# Fitting a nanobody to a phosphatase-like domain

The surface this nanobody covers combines a strand near the target's N-terminus, the end of a helix and several neighbouring loops. The target is a beta-lactamase hydrolase-like protein phosphatase-like domain-containing protein from Alphaproteobacteria.

Target sequence: MEIRDVTPSFAVAPQIQPSDAAELAERGFVAVVCNRPDGEEAGQPGVAAMREAAETNGLAFHHIPVAGSQFPEGAVAAFRAIRRGTEGPLLAYCRTGTRSITLDTLANPDAIDPSERLMRAANAGYDLTNLSNKLI

Starting nanobody: DVQLVESGGGLVQAGGSLGLSCAASGTIAKFNFMGWYRQAPGKQREMVATSINRRRTKYADSAKGRFTISRDNAKNTVYLQMNSLKPEDTAVYYCNYKELYSGRTINEYWGQGTQVTVSS

All structures and changes in binding here are predictions, not measurements. Numbering runs sequentially along each chain, without an antibody scheme. Each variant carries swaps in the binder and is compared with the baseline, the best design so far.

## F31S, I52V, R55Q and R56S

How do these swaps affect recognition of the target? Predicted recognition suffers greatly, and the baseline stands.

In the baseline, binder Phe31 rests against target Ser9, Gly88 and Pro89, while Arg55 meets target Val30 and Ile52 makes only glancing contact. Binder Arg56 hydrogen-bonds to the target backbone at Ala25, Phe29 and Gly58. The variant has no reliable pose. Shorter side chains may fail to reach these partners, but no single swap can be blamed.

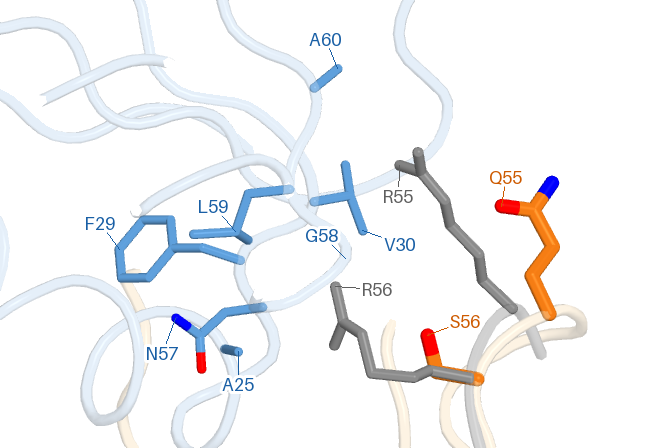
R56S and R55Q on the baseline pose near target Ala25, Val30 and Gly58, with old side chains gray, new ones orange and target residues blue. Each close-up shows one of several predicted models, with close polar atoms joined by dashes; the discussion ignores those that don't recur across predictions.

## F33L, R55M, Y101M and R104K

Does this variant enhance binding? No, it sharply reduces predicted binding.

Beforehand, binder Phe33 lies against target Arg27 and Gly28, Tyr101 covers target Asp5, Thr7 and Pro8, and Arg104 forms a salt bridge with target Asp5. Afterwards, the binder cannot be placed with confidence. Lysine keeps the charge at 104, but losing two aromatic rings and Arg55 plausibly removes too much packing.

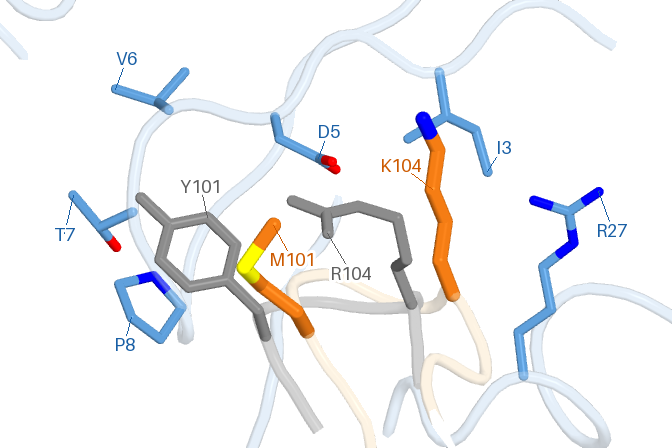
Y101M and R104K beside target Asp5, Thr7 and Pro8.

## L100R

Does L100R show enhanced affinity over the baseline? No, predicted affinity is greatly diminished.

Binder Leu100, in CDR3, only grazes target Arg27 and Gly28, and the variant has no dependable pose. Such light contacts do not explain so large a loss.

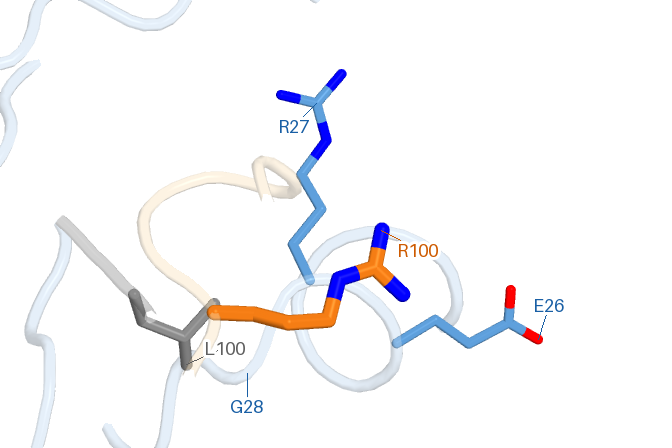
L100R near target Glu26, Arg27 and Gly28.

## F31I, F33Y, R55L and Y101S

Are these swaps likely to strengthen binding? No, they are expected to weaken it greatly.

All four original binder residues lie against the target, and their replacements yield no trustworthy placement. Removing the rings at 31 and 101 may uncover target Pro89 and Pro8, since prolines pair well with aromatic faces.

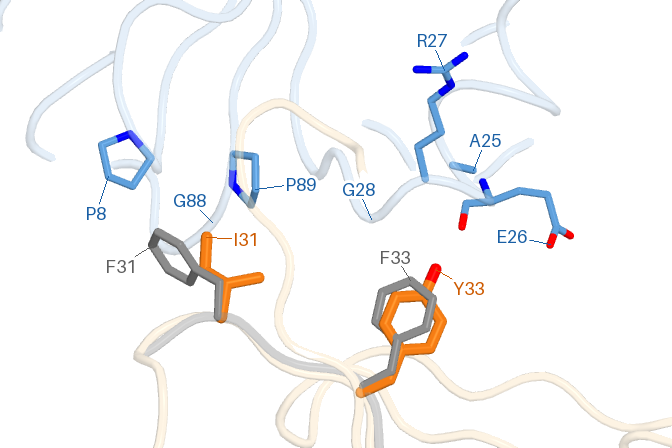
F31I and F33Y on the baseline pose, near target Arg27, Gly28 and Pro89.

## K30S, F33G, R55V and Y101W

What happens to recognition with this set? It is predicted to suffer badly.

Binder Lys30 has no steady partner, but glycine strips away the Phe33 ring over target Gly28, and valine shortens the side chain beside target Val30. Without a settled pose, the fit of tryptophan at binder position 101 remains unknown.

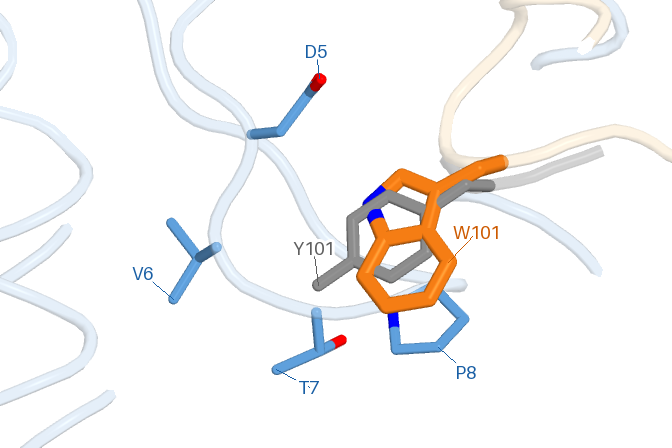
Y101W alongside target Asp5, Val6, Thr7 and Pro8.

## F31I, R55K, R56K and K58R

Do these charge-preserving swaps enhance binding? No, modelled binding falls steeply.

Binder Lys58 forms a salt bridge with target Glu26 in the baseline, while Arg56 bonds to the target backbone. No convincing pose survives the swaps. Lysine may be unable to reproduce arginine's spread of hydrogen bonds, although the loss of Phe31 could also matter.

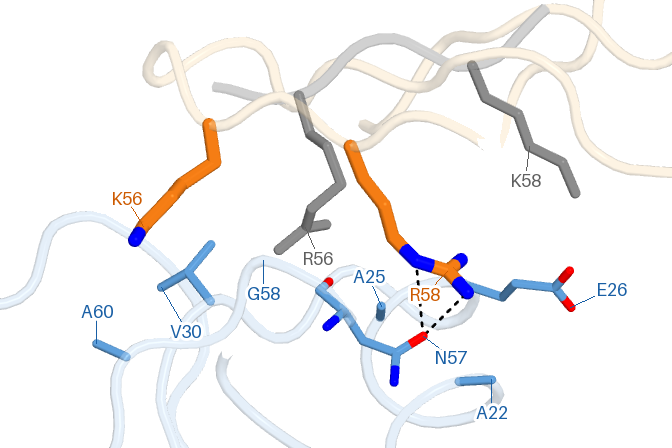
R56K and K58R near target Ala25, Glu26 and Gly58.

## F33S, Y101P, S102A and I106S

Is this variant's affinity enhanced over the baseline? No, computed affinity is diminished.

Binder Ser102 shares a backbone hydrogen bond with target Pro8, whereas Ile106 has no lasting contact. The variant's placement is uncertain. It loses the rings at 33 and 101, and proline may distort the neighbouring CDR3 backbone.

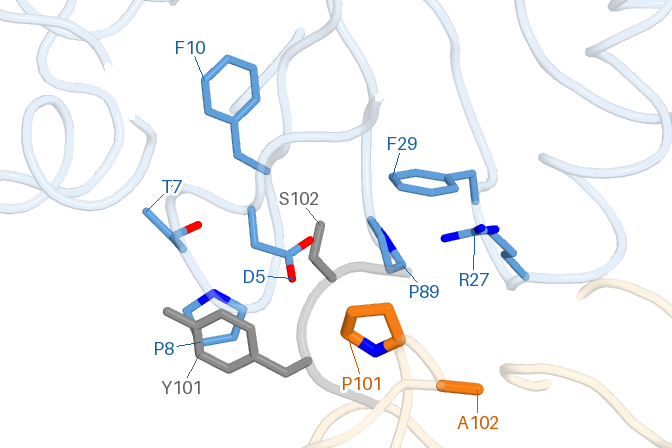
S102A and Y101P on the baseline pose, near target Asp5, Thr7 and Pro8.

## F31N and L100R

Is F31N with L100R likely to strengthen binding? Yes, predicted binding improves, and this variant becomes the baseline.

The pose shifts. Binder position 31 leaves target Ser9, Gly88 and Pro89 for Val30, and Arg100 hydrogen-bonds to the backbone of target Glu26. Binder Phe33 and Ile52 gain packing against that glutamate, while Asn53 loses its bond to target Gly28.

Because L100R alone fares badly, its effect depends on position 31. The smaller asparagine may permit a pose in which arginine finds a partner.

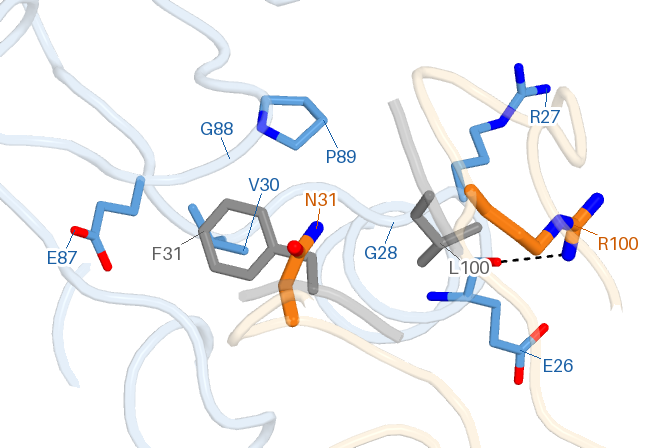
F31N and L100R near target Glu26, Val30 and Pro89, with the earlier binder laid onto the variant's pose.

## K30Y and N31T

How does recognition respond to K30Y with N31T? It suffers severely in the prediction, so the baseline stays.

Binder Tyr30 settles against target Glu87, which lysine only brushes, but Thr31 loosens the contact that Asn31 makes with target Val30. Binder Ile52 and Arg55 also lose packing, while Tyr101 gains contacts. The losses may outweigh the gains, though the contacts do not clearly explain the size of the drop.

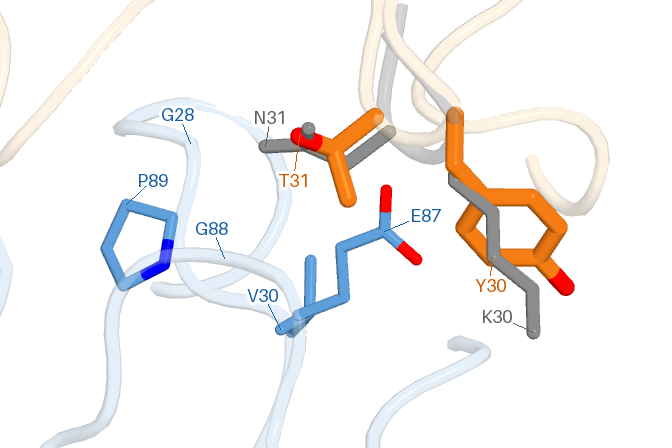
N31T and K30Y beside target Val30, Glu87 and Gly88.

## N53Y and G103V

Does the N53Y and G103V variant enhance binding? No, predicted binding is much reduced.

Binder Asn53 hydrogen-bonds to the backbone of target Asn57, and Gly103 shares a backbone bond with target Arg27. The variant finds no clear pose. Either bulkier side chain could obstruct a close polar contact.

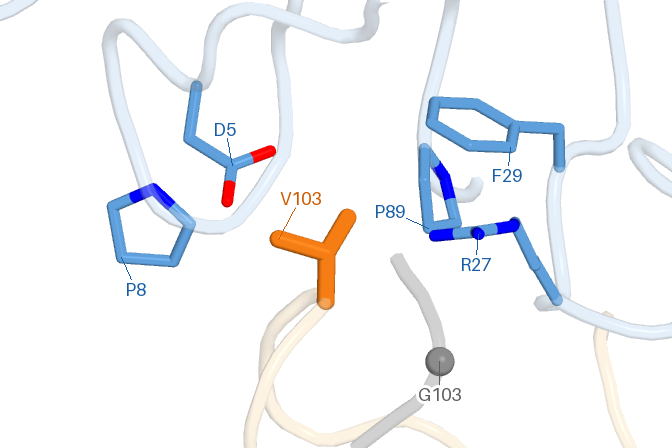
G103V on the baseline pose, near target Asp5, Arg27 and Phe29.

## F33N

Does F33N show higher affinity than the baseline? No, modelled affinity is far lower.

Binder Phe33 lies over target Glu26 and Gly28, and this swap alone leaves no reliable pose. Glycine exposes a flat stretch of backbone, which a broad ring probably covers better than a small polar amide.

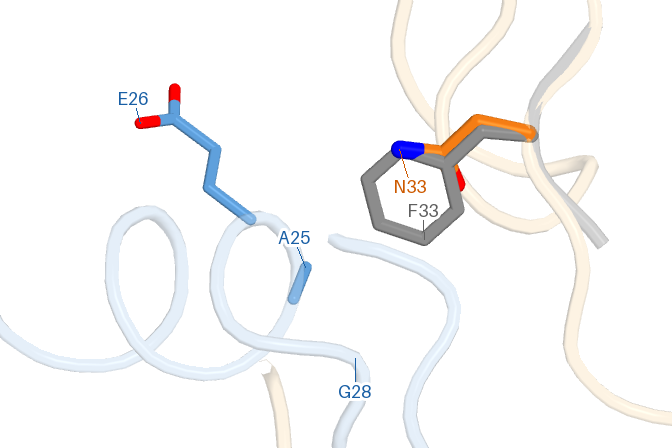
F33N on the baseline pose, near target Ala25, Glu26 and Gly28.

## G103S

Is G103S likely to strengthen binding? Yes, the predicted gain is large, and the swap joins the baseline.

The pose shifts again. In place of glycine's backbone bond to target Arg27, binder Ser103 nestles against target Ile3 and Phe29 and bonds to target Asp5 through both backbone and side chain. Binder Asn31 and Arg100 gain bonds to the target backbone at Pro8 and Arg27, respectively, although Asn53 loses its bond to target Asn57. Serine probably suits this spot because it offers the carboxylate a hydroxyl with little added bulk.

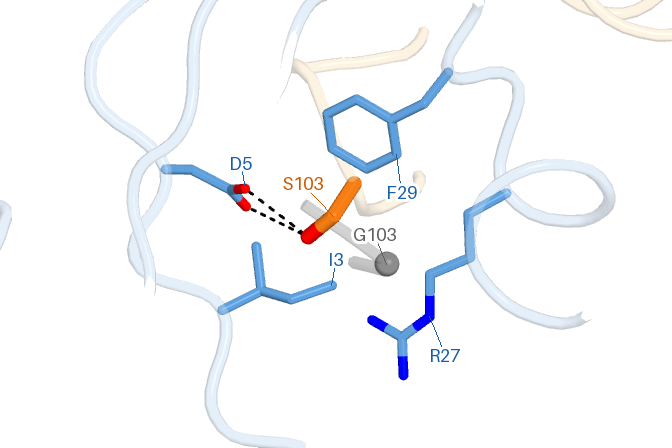
G103S near target Ile3, Asp5 and Phe29, with the earlier binder laid onto the variant's pose.

## K30S, I52L, Y101F and S102G

What do these swaps do to recognition? Predicted recognition improves, and all four carry forward.

Binder Leu52 sits against target Glu26 and Gly28, which isoleucine only skims. Binder Phe101 still covers target Asp5 through Pro8, without tyrosine's hydrogen bond to target Val6. Binder Gly102 gives up serine's side-chain contacts but bonds backbone to backbone with target Thr7 as well as Pro8, which Ser30 merely brushes. Closer backbone pairing and better packing may both help, but neither is isolated.

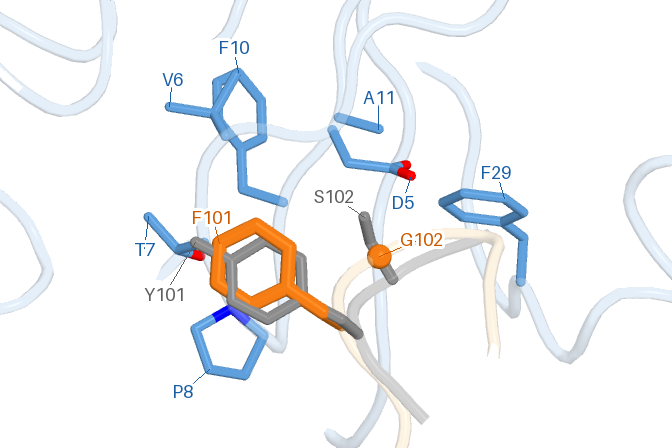
S102G and Y101F beside target Asp5, Val6, Thr7 and Pro8.

## F101R

Does F101R enhance binding? No, it greatly reduces computed binding.

Binder Phe101 spans target Asp5 through Pro8, whereas arginine leaves the placement unresolved. Despite the nearby negative charge, this stretch appears to favor a flat ring over a flexible cation.

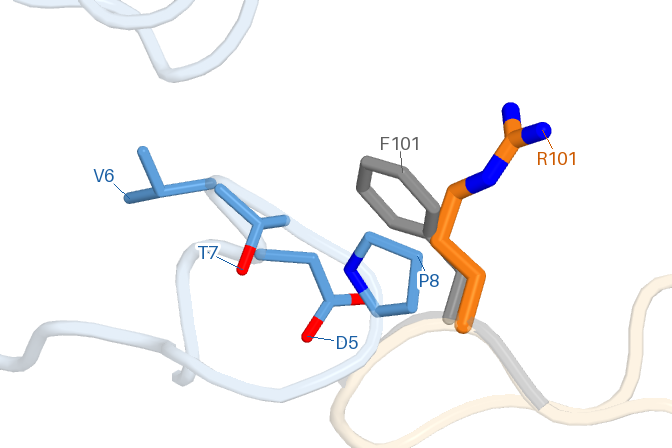
F101R alongside target Asp5, Val6, Thr7 and Pro8.

## F101Y and G102V

Does this pair raise affinity above the baseline? No, predicted affinity drops sharply.

Binder Tyr101 lacks phenylalanine's contact with target Val6. Binder Val102 touches more of the target, including Phe10, Ala11 and Phe29, but loses the backbone bond to target Thr7. Binder Asn31 and Asn53 lose packing too. Since earlier baselines tolerate Tyr101, crowding by valine is the likelier cause, though it is not tested alone.

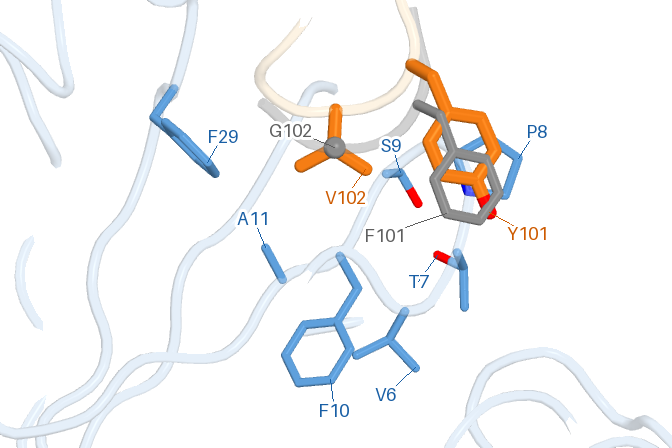
G102V and F101Y near target Thr7, Pro8, Phe10 and Phe29.

## F33L and R54K

Is F33L with R54K likely to strengthen binding? No, it is predicted to weaken it, and the baseline holds.

Binder Phe33 covers target Gly28, and Arg54 forms a salt bridge with target Glu87. Neither replacement keeps a steady contact, suggesting that hydrophobicity and charge are insufficient without the necessary shape and reach.

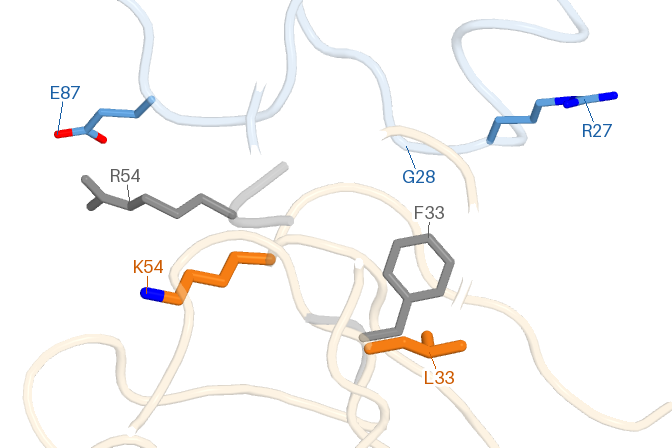
F33L and R54K near target Arg27, Gly28 and Glu87.

## What this target wants from a binder

The best design carries K30S, F31N, I52L, L100R, Y101F, S102G and G103S. It has a confidently modelled interface and is predicted to bind far better than the start.

Final sequence: DVQLVESGGGLVQAGGSLGLSCAASGTIASNNFMGWYRQAPGKQREMVATSLNRRRTKYADSAKGRFTISRDNAKNTVYLQMNSLKPEDTAVYYCNYKERFGSRTINEYWGQGTQVTVSS

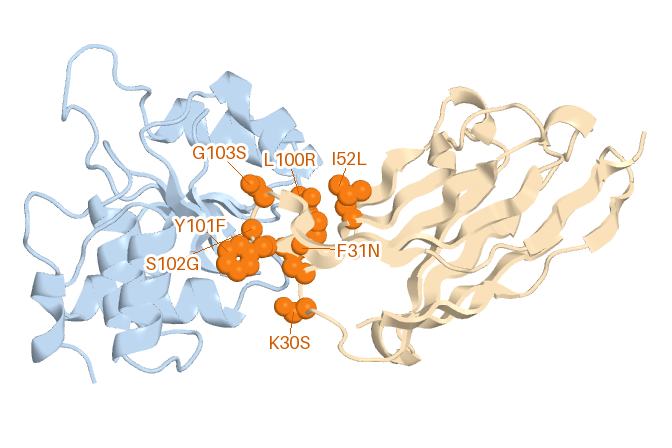
The whole final complex, with the target pale blue, the binder pale orange and side chains that differ from the start as orange spheres.

The predictions favor a CDR3 that fits closely along target Asp5 through Pro8. That means an aromatic ring at binder position 101, a tiny residue at 102 for backbone pairing, and Ser103 and Arg104 to engage target Asp5.

Around target Ala25 through Gly28, they favor binder Phe33 and Leu52 for packing, with Asn53, Arg56 and Arg100 bonding to exposed backbone. Arg100 appears in improved variants only alongside Asn31, which ends up against target Pro8 and Pro89. Binder Arg54 adds a salt bridge to target Glu87.

The clearest swaps to avoid are asparagine at 33, arginine at 101, and arginine at 100 while Phe31 remains. Valine at 102 or 103 and lysine in place of contacting arginines also look unfavorable, though that evidence comes only from combined swaps.